Interviewer: What surface of the target does this binder cover?

Designer: A helical patch and a neighbouring loop on a gastropod protein-tyrosine phosphatase, where charged side chains lie beside methionines and valines. The binder is a 66-residue miniprotein. All the structures and effects we discuss come from computation, not experiment.

Interviewer: The target sequence, possibly one domain of the protein, is: MAYMSSQENPGSVLESSLDQSDSDQEDAENLDLSPFTIDWLDLDFVGCPKSLGICALPGCRFKSTWRSLLHDLQCLKQAGVEDVFCLCTRGEFHLYRCQDLLEKYSEHEITVHHYPVNDGQVPPMEDLMKIIEDLRVCLMMGKRTVVHCFGGLGRSCVVVACTMMAMDETLRPEDVFKKLRDLRGAGAIQTVKQYNFVNEFHELQNRFNTDRSADDRSASR

The starting binder is: SIEEKIIEKVKELFGDKPESVKKELEELGEFDPEELARIFVRLGFKNAKKLMNFVKKLIEEEEEEE

Predicted starting complex, target first:
Amino acid sequence: MAYMSSQENPGSVLESSLDQSDSDQEDAENLDLSPFTIDWLDLDFVGCPKSLGICALPGCRFKSTWRSLLHDLQCLKQAGVEDVFCLCTRGEFHLYRCQDLLEKYSEHEITVHHYPVNDGQVPPMEDLMKIIEDLRVCLMMGKRTVVHCFGGLGRSCVVVACTMMAMDETLRPEDVFKKLRDLRGAGAIQTVKQYNFVNEFHELQNRFNTDRSADDRSASR
Amino acid sequence: SIEEKIIEKVKELFGDKPESVKKELEELGEFDPEELARIFVRLGFKNAKKLMNFVKKLIEEEEEEE
């Protein structure tokens, strides 16, 4: 015994088809056109109030998230962003349909510091120390600077937490976790590995500096 | 000299570390603000925005005086 039933309302399908203009800026039903949010960290203790921000991946198009890269870059420019630290891997640019992101940053006169870190992971100490130095230089120069990964919660918060602790040895991991949760919500710092890394950062930094000093003297070019 | 003025400002703002700054400045052939900022970062200066503002102004004044 076989029978068919009608599956769709023709009028609904027709209206959706007619309203779908193939433009990043005009597909309101599938495109998030909300302002692109940057959460600014207040670094008064180093004289850099609202100079370091955290955000999600600009122009992300994945699942229910469908943003315009042009719109999000204009939001960054309007916020006065001069430098971006991008922690996304090149595979993530493909996955999230923003493969020209690094080029688009440059076209918008935004300096890009690309330090890919796998999702859920932490940067190698050599990369992290370079990131921290470059971030601190940007802040000291008075440049508005943003750190982002995919969500701006895990990798980005690790980098920012470690940067804060590098700038102020009196900050305990608990202090930076609180600041980041207040800024980005309860999801700030995503994995146990990331959490433990932040808790151990001062020790890891000390080991790195000691090992590098010894190696530099022995293997100097 | 620019070096001496920077060192005096370091003493005013931070109270110490003038010897380390002096060494780095003596080795710097050109006063580029970004390179100076990197030196200050490597020397452990936490709150050097006032120092960098002073340095930038000082460089501008020296360029005007030739």

How do they meet?

Designer: On binder helix 3, Pro33, Glu34 and Ala37 rest against target Met141, while Arg38 forms salt bridges with target Glu133 and Asp134. The binder's next loop reaches target Arg136, and helix 4 meets target Met140 and Met141.

Interviewer: Following the binder mutations Ala48 to Asn and Lys49 to Arg, how does the design compare with the start?

Designer: It is predicted to bind better, and becomes the best design so far. Loop residue 48 leaves target Met140, while Arg49 on helix 4 settles against target Pro49. The pose shifts, and binder Asn47 gains hydrogen bonds to the backbone and side chain of target Arg136. That may explain the gain, though neither mutation can be credited alone.

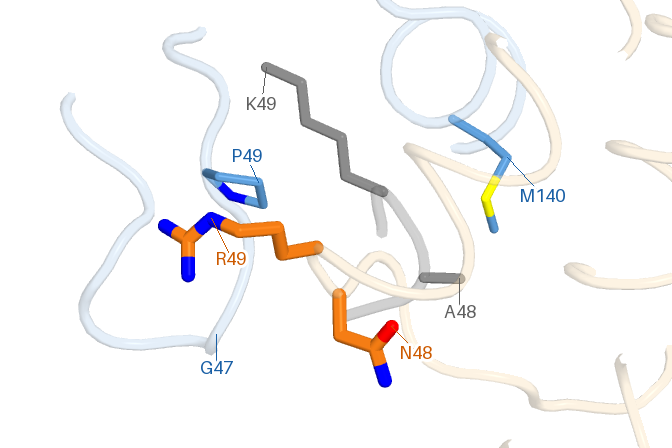
Binder Ala48 to Asn and Lys49 to Arg, with old side chains gray, new ones orange, and target Gly47, Pro49 and Met140 blue. In every panel, a dashed line is a polar contact in that particular model; the description keeps to bonds found in a majority of the models.

Interviewer: Building on that, does mutating binder Val41 to Ile and Asn47 to His impair binding?

Designer: Yes, predicted binding is severely impaired. Ile41 on helix 3 trades target Glu133 for Met140, and the pose moves. His47 lacks asparagine's hydrogen bonds to target Arg136, which may loosen the loop.

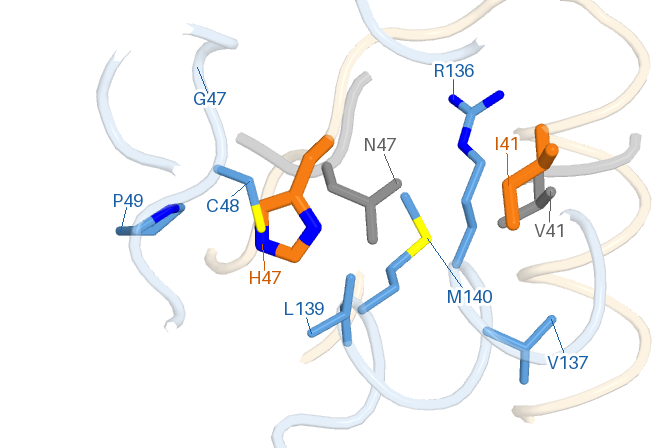
Binder Val41 to Ile and Asn47 to His, near target Cys48, Arg136 and Met140.

Interviewer: Does binder Asn47 to Tyr with Leu51 to Asp improve binding, or is it a liability?

Designer: It's a major predicted liability. Tyr47 keeps the hydrogen bonds to target Arg136, but Asp51 on helix 4 loses leucine's contact with target Met140. A short, charged side chain is probably a poor partner for methionine.

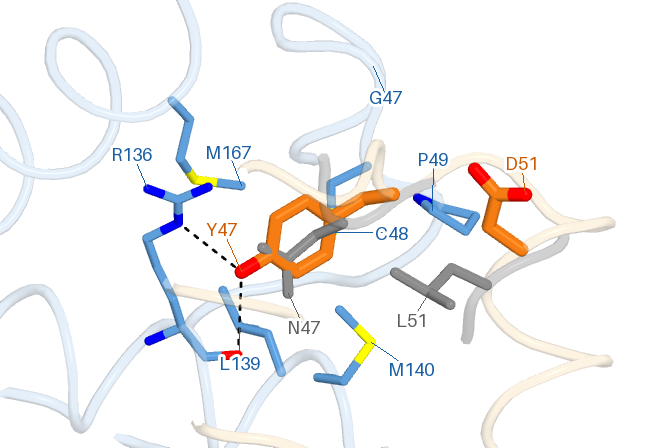
Binder Asn47 to Tyr and Leu51 to Asp, near target Arg136 and Met140.

Interviewer: After binder Pro18 to Ala and Ser20 to Ala, how does binding compare with the best design so far?

Designer: It is predicted to be better, and both mutations carry forward. These helix 2 positions make no lasting target contact before or after, so contacts don't explain it. Alanine may simply support the helix.

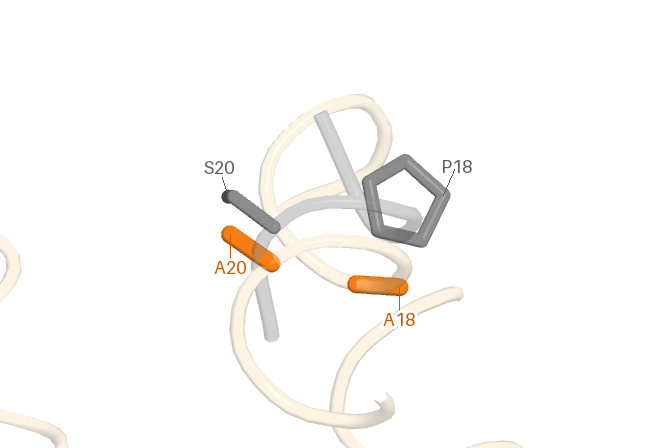
Binder Pro18 to Ala and Ser20 to Ala, with no target residue close enough to draw.

Interviewer: Does binder Arg38 to Trp with Arg42 to Lys impair binding?

Designer: Yes, the prediction is far worse. Both helix 3 arginines form salt bridges with target Glu133, and tryptophan cannot. The variant has no reliable placement, however, so its new contacts are unknown.

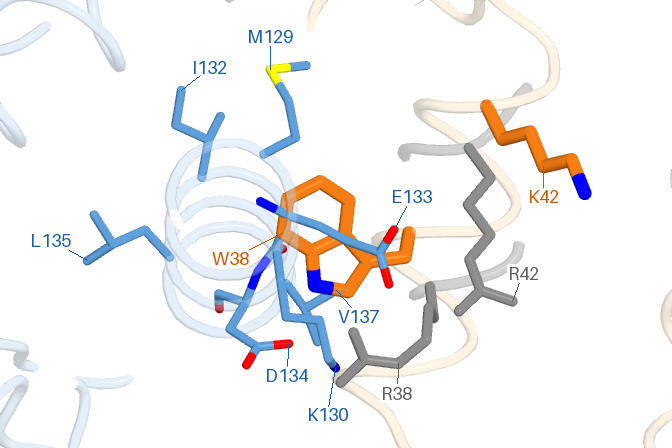
Binder Arg38 to Trp and Arg42 to Lys, laid onto the earlier pose beside target Glu133 and Asp134.

Interviewer: Is binder Phe40 to Leu with Leu51 to Trp an improvement or a liability?

Designer: A liability for predicted binding. Residue 40 on helix 3 only grazes target Met140 either way, and Trp51 lies against that methionine as leucine does. The contacts offer no clear explanation.

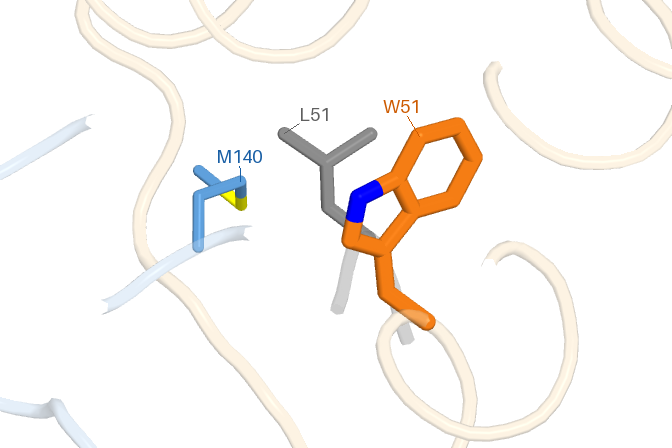
Binder Leu51 to Trp, beside target Met140.

Interviewer: Following Arg38 to Glu and Val41 to Trp, how does the binder compare?

Designer: It is expected to bind far worse than the best design so far, and its position is uncertain. Glu38 would put negative charge beside target Glu133 and Asp134, while tryptophan may crowd valine's place against target Arg136 and Val137.

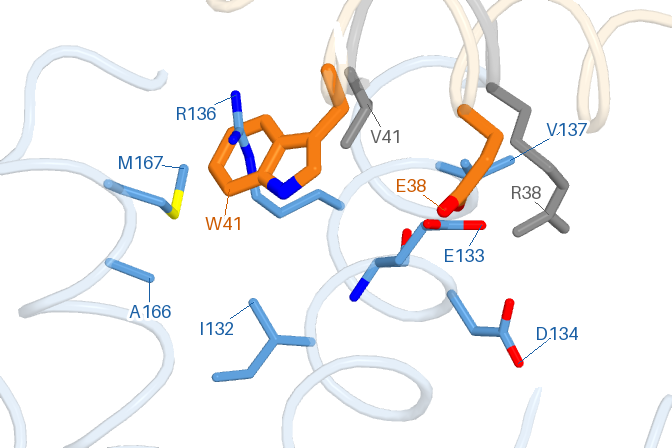
Binder Arg38 to Glu and Val41 to Trp, overlaid on the earlier pose near target Glu133, Asp134 and Arg136.

Interviewer: Does binder Asn48 to His with Leu51 to Val weaken binding?

Designer: Yes, modelled binding drops sharply. Asn48 only brushes the target's loop, whereas His48 hydrogen-bonds to target Arg136, and binder Asn47 loses its bond to that residue's backbone. Histidine may be displacing its neighbour. Val51 still touches target Met140.

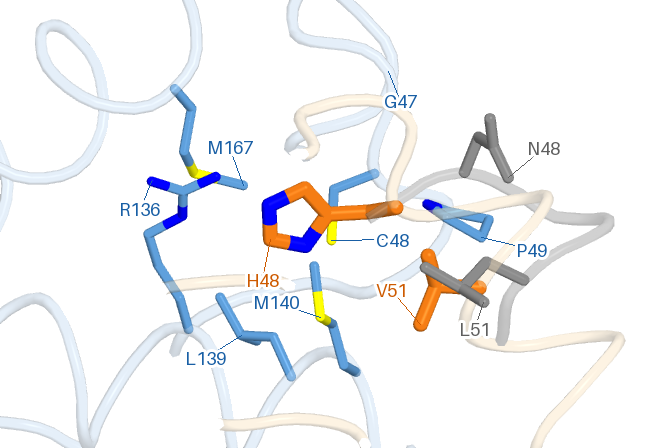
Binder Asn48 to His and Leu51 to Val, near target Cys48, Arg136 and Met140.

Interviewer: Does binder Phe45 to Asp with Asn47 to Tyr help or hurt?

Designer: It greatly hurts predicted binding. Both original loop residues hydrogen-bond to target Arg136, Phe45 through its backbone. The mutations may reshape the loop, but no dependable arrangement emerges to show it.

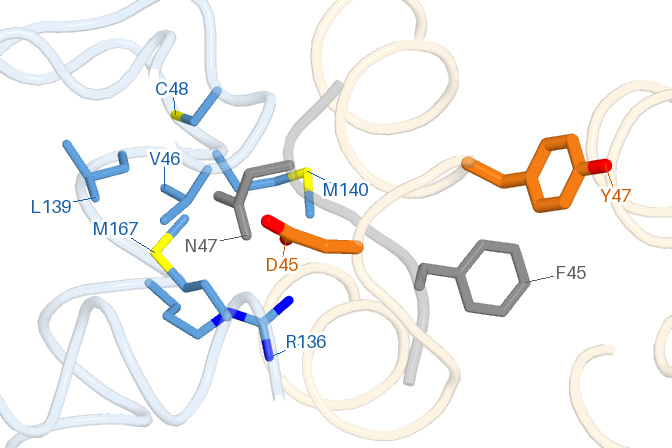
Binder Phe45 to Asp and Asn47 to Tyr, placed on the earlier pose near target Arg136 and Met167.

Interviewer: With Arg38 to Tyr and Arg49 to Trp, how does the binder fare against the best design so far?

Designer: It is predicted to bind far worse. Tyr38 hydrogen-bonds to target Asp134 but gives up the salt bridges, and Trp49 touches target Lys50 as well as Pro49. Binder Asn47 loses its hydrogen bonds and Leu51 leaves target Met140, losses the added packing apparently cannot repay.

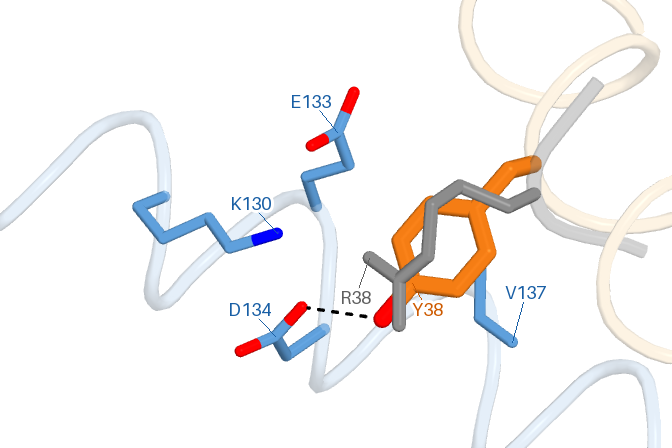
Binder Arg38 to Tyr, near target Glu133, Asp134 and Val137.

Interviewer: Does binder Ala37 to Met with Leu51 to Glu impair binding?

Designer: Yes, computed binding is badly impaired. Met37 keeps alanine's partners, target Met140 and Met141, but Glu51 loses the former and binder Ile59 the latter. Again, an acid seems ill suited to this nonpolar patch.

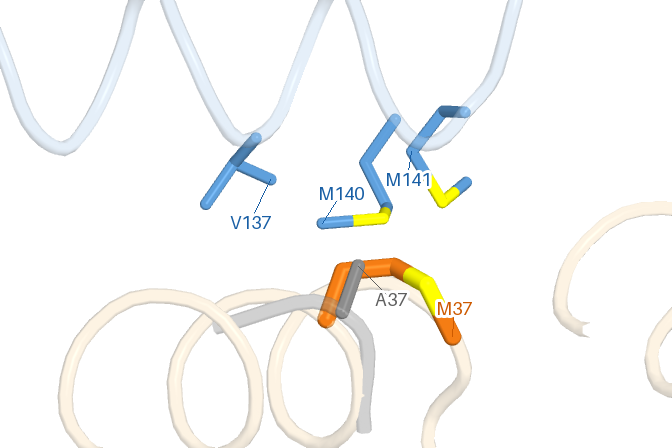
Binder Ala37 to Met, near target Val137, Met140 and Met141.

Interviewer: Is binder Phe45 to Tyr with Lys46 to Asp a gain or a liability?

Designer: A large predicted liability. Asp46 forms a salt bridge with target Arg136, which lysine only skims, yet binder residues 45 and 47 lose backbone-mediated hydrogen bonds with that arginine. Loop geometry may matter more than an added charge pair.

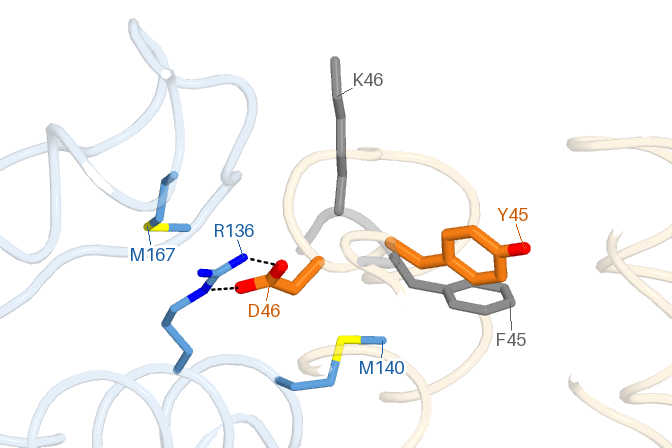
Binder Phe45 to Tyr and Lys46 to Asp, near target Arg136, Met140 and Met167.

Interviewer: Following Arg38 to Glu and Ile59 to Met, how does the binder compare?

Designer: It is expected to bind far worse, and cannot be placed with confidence. Glu38 would face the target acids that arginine pairs with, so repulsion is plausible. Whether Met59 on helix 4 keeps isoleucine's contact with target Met141 is unknown.

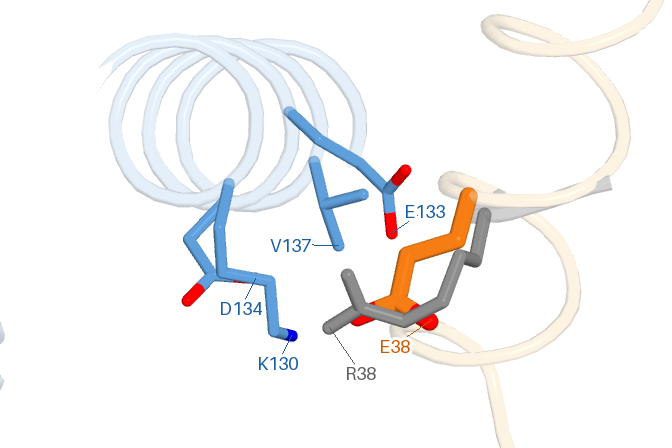
Binder Arg38 to Glu, superimposed on the earlier pose near target Glu133 and Asp134.

Interviewer: Does binder Ile7 to Val with Asp32 to Thr impair binding?

Designer: No, it improves predicted binding, making this the best design so far. Neither position 7 in helix 1 nor position 32 in the loop before helix 3 steadily touches the target in either design, so contacts leave the gain unexplained.

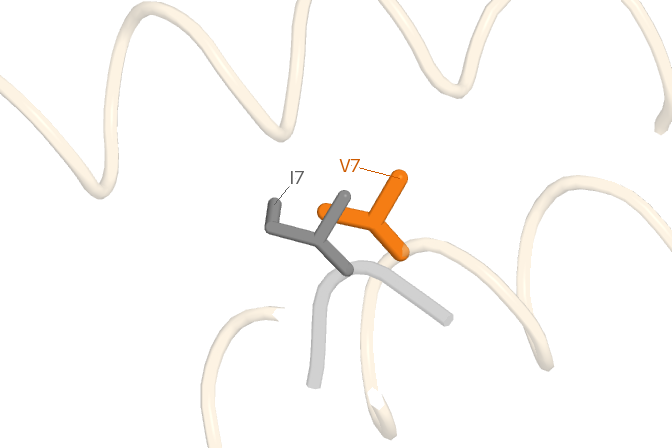
Binder Ile7 to Val, with no target residue near enough to show.

Interviewer: Does binder Glu34 to Gln with Asn47 to Phe improve binding, or is it a liability?

Designer: It's a predicted liability. Gln34 stays against target Met141. Phe47 adds nonpolar contact with target Leu139 and Met140, but the hydrogen bonds from binder residues 45 and 47 to target Arg136 disappear, probably the greater cost.

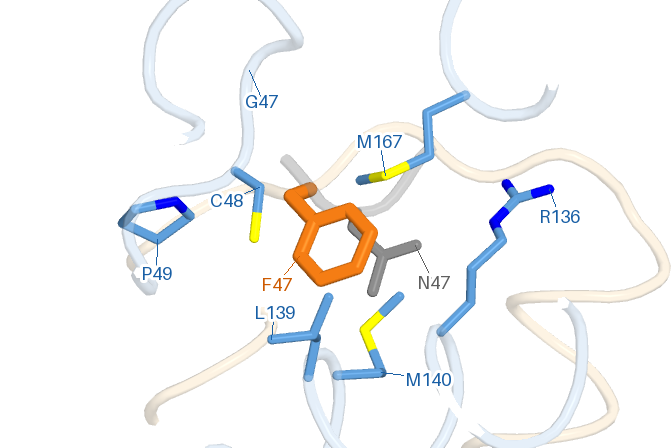
Binder Asn47 to Phe, near target Arg136, Leu139 and Met140.

Interviewer: After Asn47 to His and Met52 to Phe, how does the binder compare with the best design so far?

Designer: It is predicted to bind worse. Phe52 on helix 4 keeps methionine's contacts and adds target Leu139. His47 still hydrogen-bonds to target Arg136, but loses the bond to its backbone and the contact with target Cys48, suggesting a poorer fit.

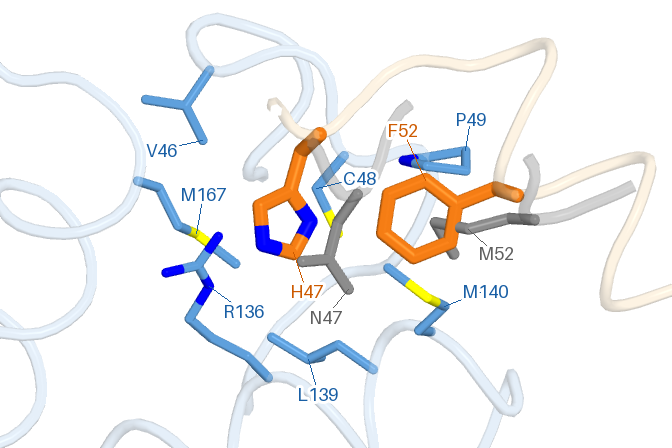
Binder Asn47 to His and Met52 to Phe, near target Cys48, Arg136 and Leu139.

Interviewer: Does binder Arg38 to Lys with Lys46 to Leu impair binding?

Designer: Yes, modelled binding is much weaker. Leu46 sits closer against target Arg136, Met140 and Met167, but binder Asn47 loses its hydrogen bonds. Lys38 keeps the charge yet loses the salt bridges, so arginine's reach and forked tip may matter.

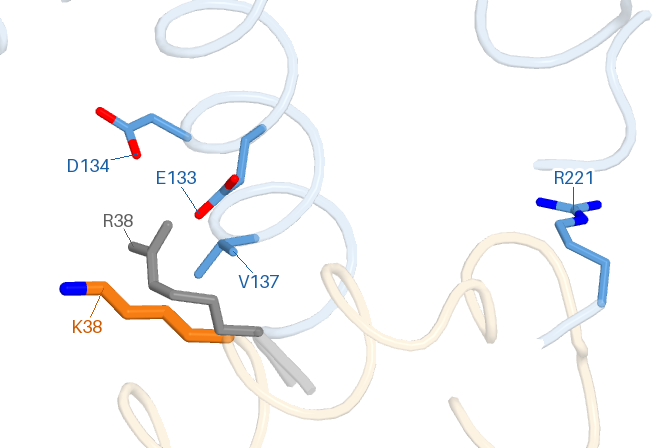
Binder Arg38 to Lys, near target Glu133, Asp134 and Val137.

Interviewer: Does binder Ala37 to Leu with Phe45 to Leu help or hurt?

Designer: It is predicted to hurt badly. Leu37 adds contact with target Val137, and Leu45 keeps its backbone hydrogen bond. However, binder Glu34 and Val41 lose packing, and Asn47 loses its bond to target Arg136's backbone. Extra bulk at 37 may unseat the helix.

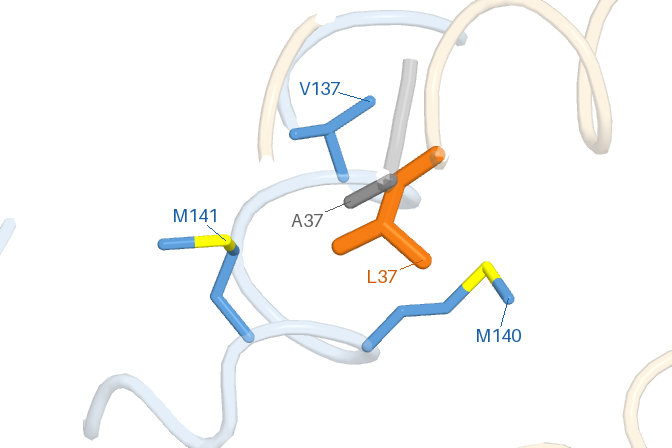
Binder Ala37 to Leu, near target Val137, Met140 and Met141.

Interviewer: Which design is best overall?

Designer: The one combining Ile7 to Val, Pro18 to Ala, Ser20 to Ala, Asp32 to Thr, Ala48 to Asn and Lys49 to Arg. It is predicted to bind far better than the start, with a confidently modelled interface.

Its sequence is: SIEEKIVEKVKELFGDKAEAVKKELEELGEFTPEELARIFVRLGFKNNRKLMNFVKKLIEEEEEEE

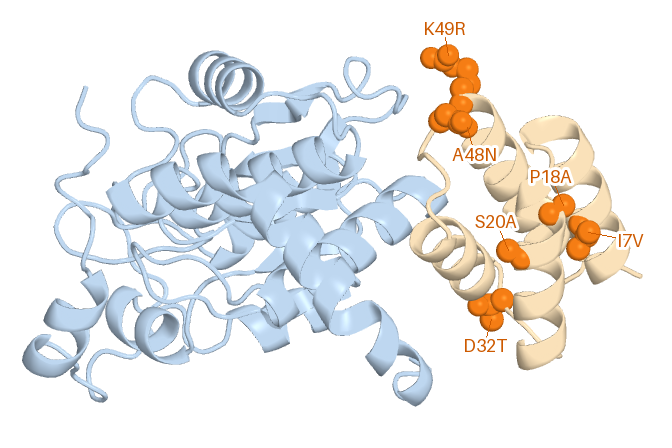
The final complex, with the target pale blue, the binder pale orange, and side chains that differ from the start as orange spheres.

Interviewer: So what does this target want from a binder?

Designer: The mutations come in pairs, so individual preferences are inferences. The predictions favor arginine at binder position 38, facing target Glu133 and Asp134, with Arg42 alongside. They favor a binder loop with Phe45 and Asn47 hydrogen-bonding to target Arg136, followed by Asn48 and Arg49 near target Pro49. Over target Val137, Met140 and Met141, they favor nonpolar binder side chains: small Ala37 and Val41, then Leu51, Met52, Val55 and Ile59. Changes away from the interface can help too.

They argue against replacing binder Arg38, even with lysine, placing an acid at 51, enlarging 37 or 41, or gaining contacts at the expense of the loop's hydrogen bonds to target Arg136.